# A minibinder against a Butyricimonas DUF6266 family protein

The target is a DUF6266 family protein from Butyricimonas.

Target sequence: MATFESSLLETLRGKIGNFIIYKVKQQYRIRTAPTEYRDANTPEQQANRNRLTACVRFYQRLRETPLRDAWRTAADKAAASSGYSLYLKTNMGVFLPDGTISDFSRLTLCPASGLKTADNIIATRNTDGTVTLTWKNHAGKQSPRNTDRLAVAYLNENRSFTIRFVNPLPVCRDDERATFTTENTPGIATHLYCYFISREGDAYTPDTYIKLND

Starting binder: DDEDEELEEELYDLEDELMDALIEELLEKHSDDEITDEEIDEFLDSADRDLRRLKKVFKELNQ

Here is the predicted structure of the unmutated complex.
Amino acid sequence: MATFESSLLETLRGKIGNFIIYKVKQQYRIRTAPTEYRDANTPEQQANRNRLTACVRFYQRLRETPLRDAWRTAADKAAASSGYSLYLKTNMGVFLPDGTISDFSRLTLCPASGLKTADNIIATRNTDGTVTLTWKNHAGKQSPRNTDRLAVAYLNENRSFTIRFVNPLPVCRDDERATFTTENTPGIATHLYCYFISREGDAYTPDTYIKLND
Amino acid sequence: DDEDEELEEELYDLEDELMDALIEELLEKHSDDEITDEEIDEFLDSADRDLRRLKKVFKELNQ
Repeated sequence: MATFESSLLETLRGKIGNFIIYKVKQQYRIRTAPTEYRDANTPEQQANRNRLTACVRFYQRLRETPLRDAWRTAADKAAASSGYSLYLKTNMGVFLPDGTISDFSRLTLCPASGLKTADNIIATRNTDGTVTLTWKNHAGKQSPRNTDRLAVAYLNENRSFTIRFVNPLPVCRDDERATFTTENTPGIATHLYCYFISREGDAYTPDTYIKLND
Repeated sequence: DDEDEELEEELYDLEDELMDALIEELLEKHSDDEITDEEIDEFLDSADRDLRRLKKVFKELNQ
């Protein structure tokens, strides 16, 4: 039987309810157990309470996407406890009391985790409706960064809580160019968040924000 | 290896469940009050500490 800190478990039970400890394949697992929920019928709301709720709702969408791994990786490298808390610390200030995003350029979808991004990332909406992205790699000729993979997430301004992704492209940082499509509606801005992932999948650049005035 | 990956994924799911619960507690505690930026920062620091210790205990339990 492994030794553990029982006082921590008692403290957490006081904060968030009971835990269930069980065994699977010779390993112990812990899950939260339901507690009785009491519905508070308070009609009043506070500005930061609303901003926190919106920020949390957005993360709940984000963690169902590949970006969950980006935040997990960044938190691990920063010795933070979780990607969730790192996300909140990073993005809490982006949301307004009405639950909307104040400035898409301040929102971080992909945090840095060990990679410096490329320079001069520029996007153009072409007349055929595609997007061309260009950048300057600036890695040395033998650098492993040359094989970092491009990823592009985006938000449509009329559905800003739905995180969309460009289909995976066979594009590396060394290519310095990509052309792709997005799901967009004429007259609705598209907010791009462009980043690179190491070939091993264990490091990320920060995203680069670009607004397309569609 | 495969078991280690399963354990790490379950710990990550546990982190999300616990953070959801801690956030609900914070929101309930401030149902009639404004939550200041300082209170959010203090909350995140406390949650980080509690989650880190819980993860350490969980891994030691499975040694």

Every structure and binding outcome here comes from prediction, and none has been measured.

## The middle of helix 1

Step 1 is D20G. The binder's Asp20 forms a salt bridge with the target's Arg63, and both hydrogen-bonds to and packs against its Tyr84. Comparing D20G with the starting design, the predicted advantage lies heavily with the start. The variant has no reliable docked position, probably because glycine gives up those side-chain interactions and also makes the helix less stable.

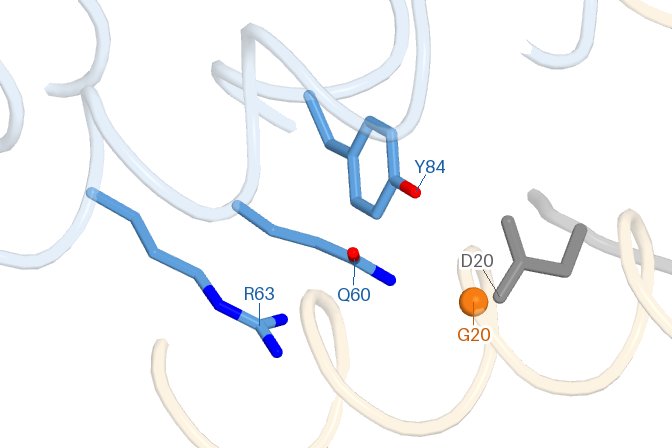
D20G beside the target's Gln60, Arg63 and Tyr84, with the old side chain in gray, the new one in orange and target residues in blue. Dashes in these pictures mark polar contacts in a single prediction; a bond that most other predictions lack is treated as absent in the text.

Step 2, E17K, reverses the charge on a residue that only grazes the target's Thr32. Predicted affinity is essentially unaltered, so the start remains the current lead. The binder shifts, laying Lys17 against the target's Phe4 and picking up packing at its Gln45 and Asn48, but also bringing binder Asp37 near the like-charged target Glu44. These gains and costs may cancel.

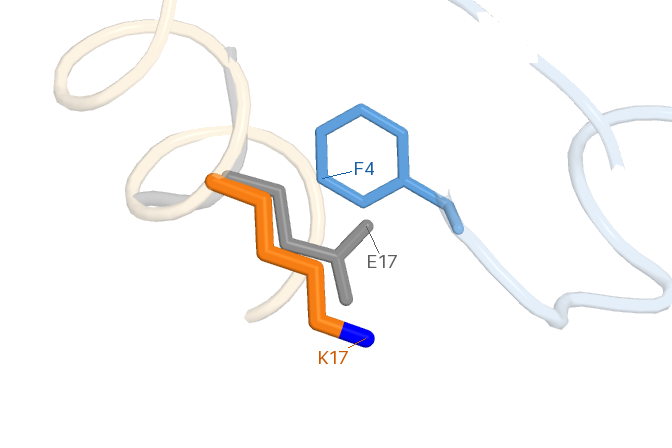
E17K and the target's Phe4, with the old binder laid onto the new pose.

Step 3, D20Y, puts an aromatic ring in place of the aspartate that engages the target's Arg63 and Tyr84. It produces far looser predicted binding than the current lead, and the model cannot place the binder with confidence. Tyrosine offers bulk and a hydroxyl but no negative charge, so filling the space is apparently not enough.

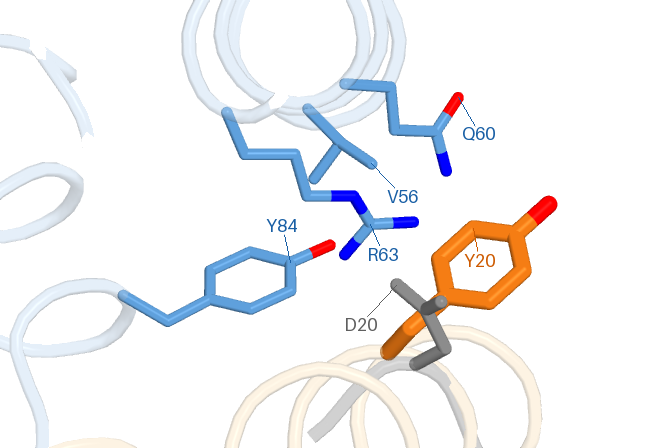
D20Y near the target's Val56, Gln60, Arg63 and Tyr84, with the variant laid onto the earlier design's pose.

Step 4 combines D20L, at that same aspartate, with I35S in the binder's loop, where Ile35 packs on the target's Arg49 and hydrogen-bonds through the backbone with its Asn48. Carrying both, the binder is predicted to interact far more weakly than the current lead, again without a trustworthy pose. I35S may contribute, but leucine suits a helix and is close to aspartate in size, so the simplest reading of all these replacements is that position 20 needs its carboxylate.

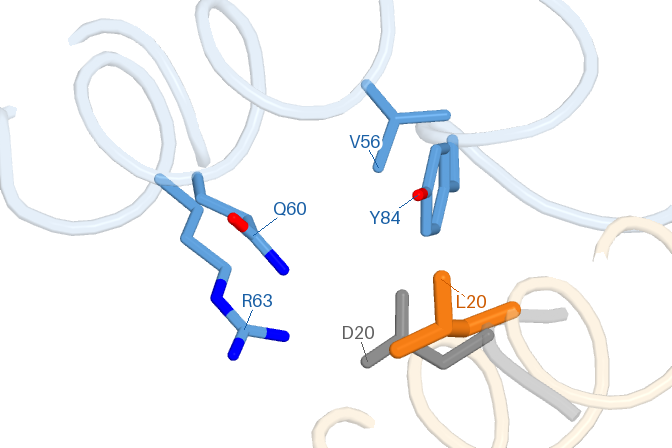
D20L among the target's Val56, Gln60, Arg63 and Tyr84.

## Around the target's Arg68

Step 5 pairs Y12S with D50Q. The binder's Tyr12 lies against the target's Arg68 and Arg72, while Asp50, on helix 2, forms a salt bridge with its Lys15. With these changes the predicted interaction is reinforced, and the variant becomes the current lead. Ser12 makes a backbone hydrogen bond with Arg68, and Gln50 just brushes the target's Ile16. The pose moves: binder Asp32 and Arg52 now pack on the target's Arg38 and Ser81 respectively, and binder Glu9 loses its salt bridge to Arg72. Removing the bulky ring may let helix 1 settle better, though neither change is tested alone.

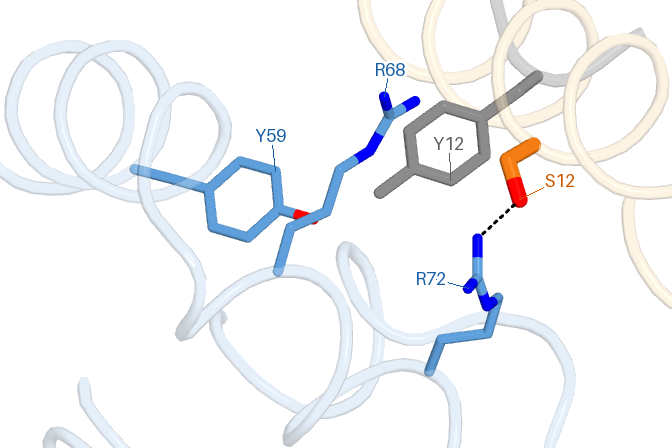
Y12S beside the target's Tyr59, Arg68 and Arg72.

Step 6, E6D with E10D, shortens two helix 1 glutamates that have no lasting contact with the target in the current lead. The predicted comparison is a tie. Asp6 stays free and Asp10 skims the target's Gln26 and Tyr28. Binder Glu17 gains a salt bridge to the target's Arg29 and packing on its Ile30, while the contact with its Arg38 goes. Peripheral residues that keep their charge plausibly matter little.

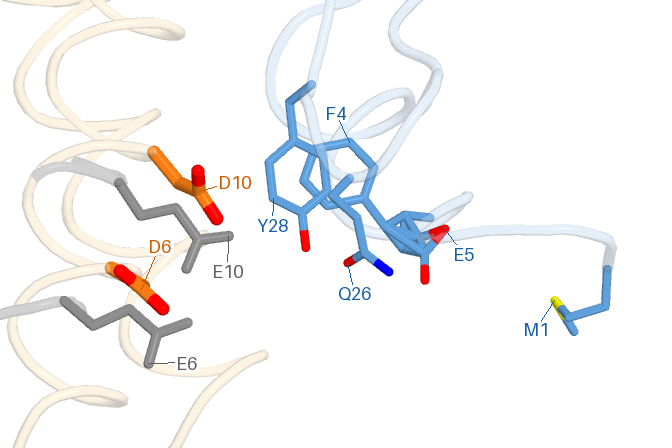
E6D and E10D with the target's Met1, Phe4, Glu5, Gln26 and Tyr28.

Step 7 brings E15K and D16P. The binder's Glu15 rests on the target's Ser82, and Asp16 forms salt bridges with its Arg63 and Arg68 while packing on Arg63 and Tyr84. Predicted affinity is severely compromised, and no dependable pose emerges. Proline removes an acid and probably distorts the helix, while lysine adds positive charge near an arginine-rich surface. Either could be responsible.

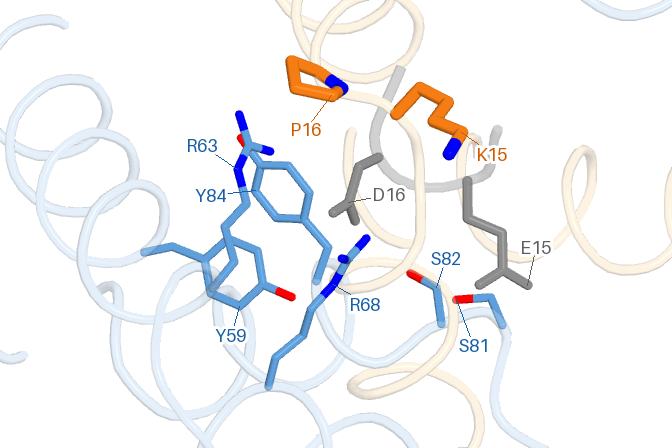
E15K and D16P near the target's Tyr59, Arg63, Arg68, Ser81, Ser82 and Tyr84, with the variant laid onto the earlier design's pose.

## The target's N-terminal hydrophobic patch

Step 8 is L14T with D45E, at residues that make only glancing contact with the target's Leu8 and Lys89 respectively. The pair produces predicted binding equivalent to that of the current lead. In a shifted pose, Thr14 grazes the target's Leu9 and Leu12, Glu45 holds no contact, and the packing on the target's Arg38 is lost. Neither original side chain seems to have been contributing much.

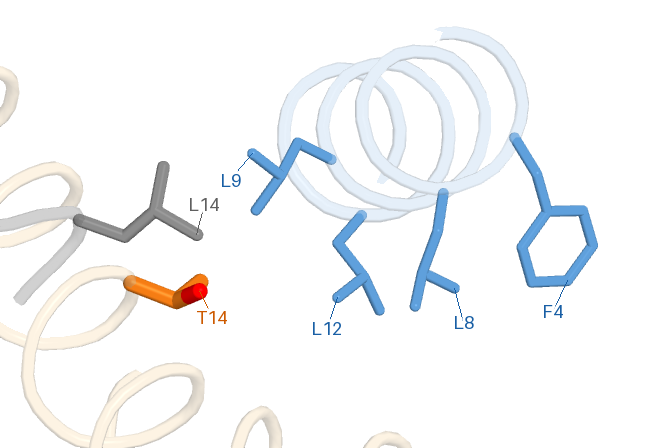
L14T with the target's Phe4, Leu8, Leu9 and Leu12.

Step 9 makes L18A and L54I. The binder's Leu18 packs on the target's Ile16, and Leu54 on its Leu12. Carrying these changes, the binder forms a modelled interaction that matches the current lead's. Neither new residue keeps a steady hold on the target, which suggests that those particular contacts are dispensable, at least when the replacements are nonpolar.

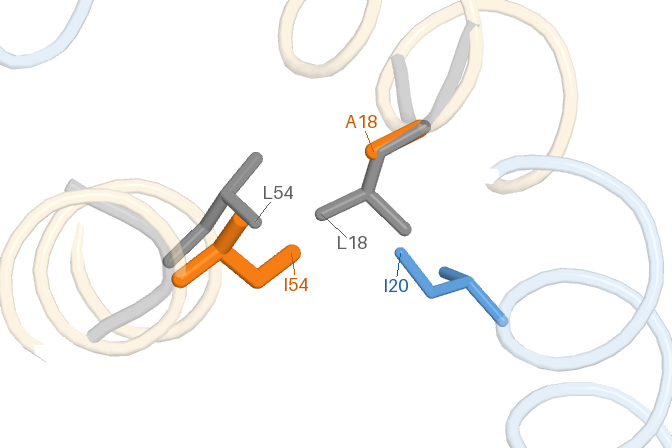
L18A and L54I with the target's Ile20, the old binder laid onto the new pose.

Step 10, L54K, puts a charged side chain in place of the leucine that meets the target's Leu12. The predicted interaction is undermined. Lys54 finds no stable partner and the binder moves, so that Arg52 leaves the target's Ser81 and Asp33 replaces Asp32 against its Arg38. Isoleucine also lost the Leu12 contact, with no overall penalty, so the likelier problem is a charge beside a hydrophobic patch.

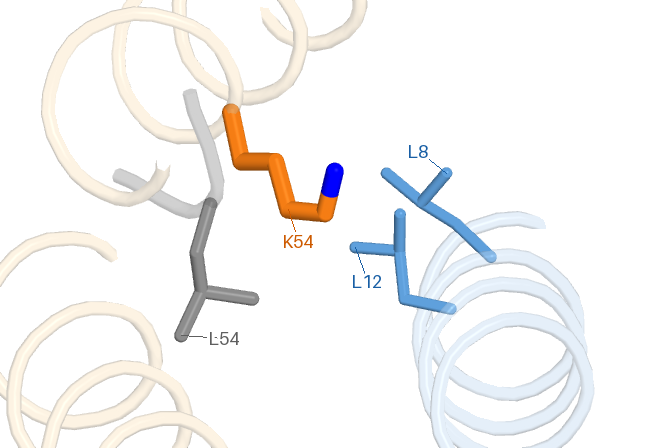
L54K near the target's Leu8 and Leu12.

## Between the target's Val56 and Ser81

Step 11, K55Q, changes a helix 2 lysine that forms a salt bridge with the target's Asp76. Against the current lead, the prediction is a draw. Gln55 hydrogen-bonds to the backbone of the target's Ser81, binder Leu51 gains packing on its Ser82, and the Arg38 contact drops away. One polar interaction seems to stand in for another.

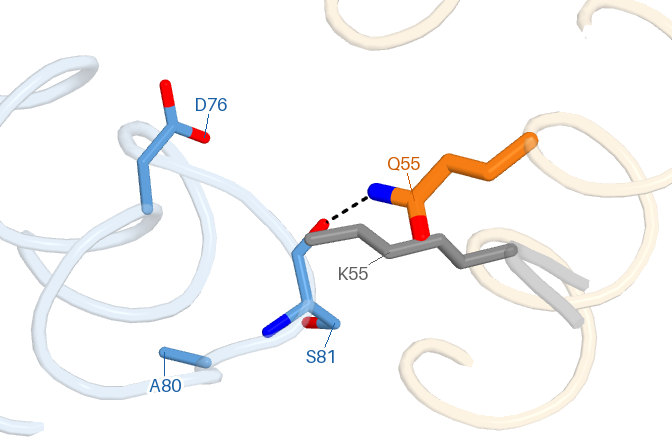
K55Q with the target's Asp76, Ala80 and Ser81.

Step 12 joins E10G, at a position with no regular partner, to I23H, where the isoleucine packs on the target's Val56 and Tyr84. Expected affinity is about the same. Gly10 remains out of contact, while His23 packs on the target's Leu52, Thr53 and Val56 and hydrogen-bonds to Thr53. Binder Asp20 adds a hydrogen bond to the target's Gln60, and Ile40 reaches its Leu52. The new contacts may only repay the lost Tyr84 packing and the cost of glycine in a helix.

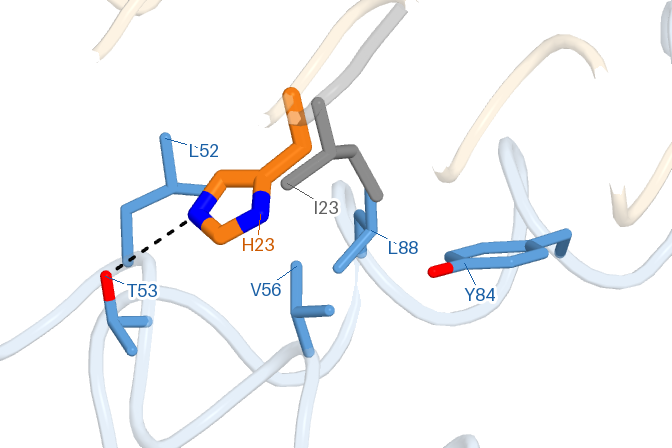
I23H among the target's Leu52, Thr53, Val56, Tyr84 and Leu88.

Step 13 is E15N, at the glutamate lying on the target's Ser82. It produces looser computed binding than the current lead. Asn15 makes only faint contact with the target's Ser81 and Ser82. A shorter reach and the loss of negative charge could both matter, and the charge explanation would also fit the earlier variant containing E15K.

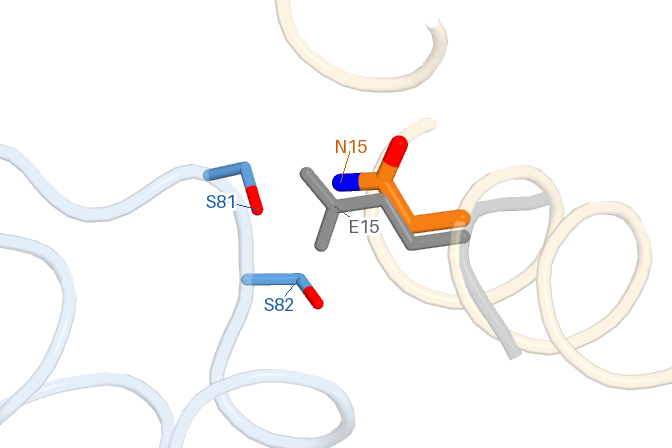
E15N beside the target's Ser81 and Ser82.

## Along helix 2 and the opposing face of helix 1

Step 14 combines L18M with Q50D, which restores the original aspartate. The binder's Leu18 packs on the target's Ile16, and Gln50 lightly touches the same residue. With both changes, the predicted interaction is on a par with the current lead's. Met18 packs on the target's Leu12, and Asp50 does not recover its old salt bridge. This hints that Y12S mattered more in step 5, although L18M clouds the comparison.

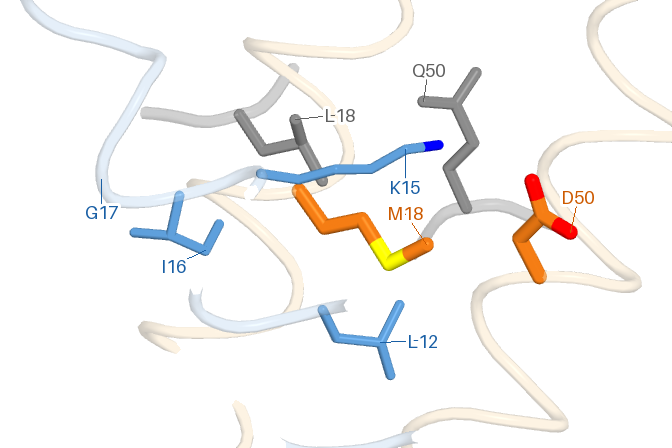
L18M and Q50D with the target's Leu12, Lys15, Ile16 and Gly17.

Step 15, L44M, changes a helix 2 leucine that packs on the target's Leu88 and Lys89. Through this single change the predicted interaction is strengthened, and the variant takes over as the current lead, keeping Y12S and D50Q. Met44 retains those contacts and extends to the target's Ser85, while binder Leu61 gains packing on its Leu12. The longer, unbranched side chain probably follows the surface of this target helix more closely while staying hydrophobic.

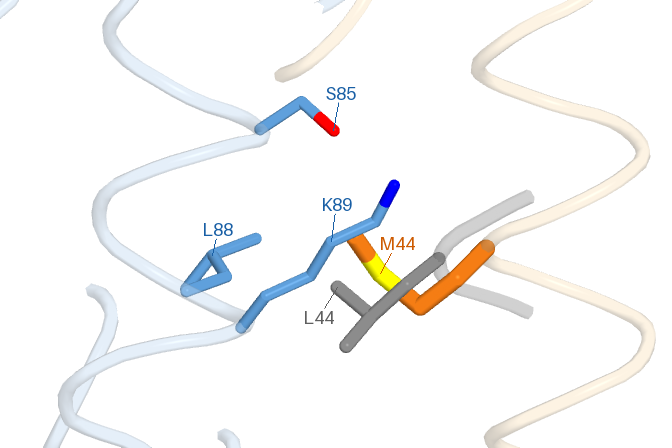
L44M against the target's Ser85, Leu88 and Lys89.

Step 16, E25Q, neutralizes a helix 1 glutamate with no persistent target contact. Set against the current lead, neither design has a predicted advantage. Gln25 just reaches the target's Gln26, and binder Leu22 gains packing on its Phe19. The charge here appears unimportant.

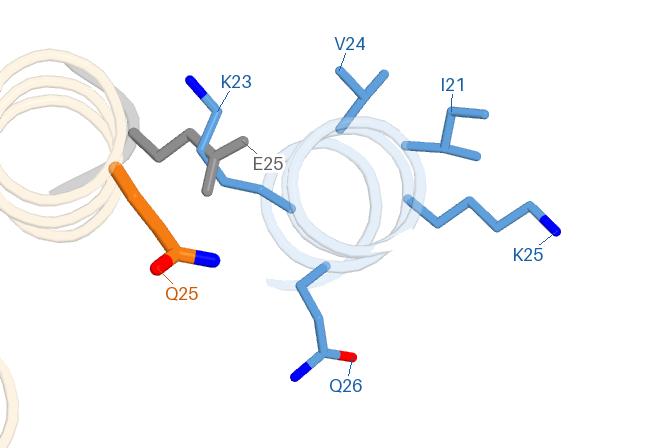
E25Q with the target's Ile21, Lys23, Val24, Lys25 and Gln26.

Step 17 is V57Q, at a valine that packs on the target's Leu12 and Ile16. Predicted affinity is effectively unchanged, and the current lead stays. Gln57 has no steady contact, while binder Glu34 gains packing on the target's Gln46. The contacts do not clearly explain why the lost packing costs so little.

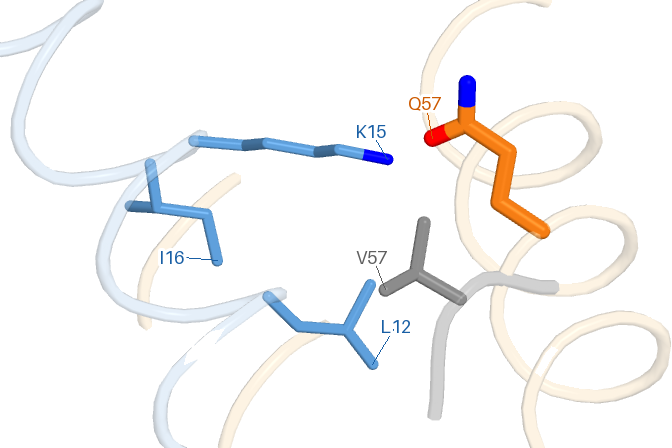
V57Q near the target's Leu12, Lys15 and Ile16.

## What this target wants

The best design is the one from step 15, carrying Y12S, L44M and D50Q. Its modelled interface is confident, and it is predicted to bind far better than the start.

Final binder: DDEDEELEEELSDLEDELMDALIEELLEKHSDDEITDEEIDEFMDSADRQLRRLKKVFKELNQ

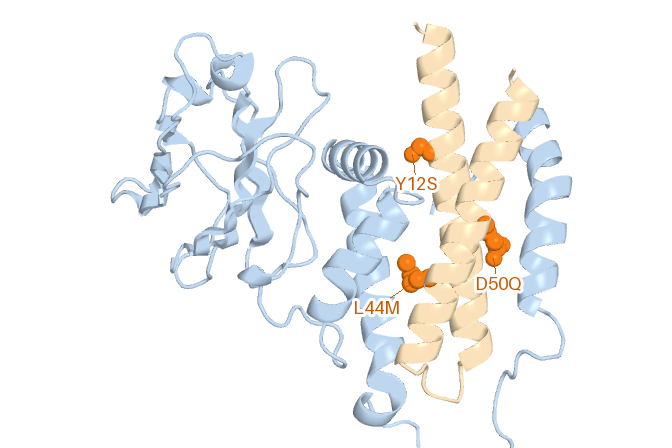
The whole final complex, with the target in pale blue, the binder in pale orange and the side chains that differ from the start as orange spheres.

The predictions favor an acidic face on helix 1 against the target's Arg63, Arg68 and Tyr84. Binder Asp20 is the clearest requirement. Asp13 and Asp16 form salt bridges alongside it, though neither is changed alone, and Glu15 is preferred to asparagine by the target's Ser82. A small serine at position 12, introduced together with Gln50, suits the approach to Arg68.

On helix 2, the models prefer methionine to leucine at position 44, against the target's Ser85, Leu88 and Lys89. Binder Asp48 makes polar contacts next to it, and Leu54, Phe58 and Leu61 cover the target's Leu8, Leu12 and Ile16. Of these, only position 54 is varied, and it appears to need a nonpolar residue. Positions 6, 10, 14, 17, 18, 23, 25, 45, 50, 55 and 57 accept the replacements tried, often in pairs, with little predicted effect.

The predictions argue against removing the carboxylate at position 20 or 15, placing lysine at position 54 and, less certainly, putting proline in the middle of helix 1.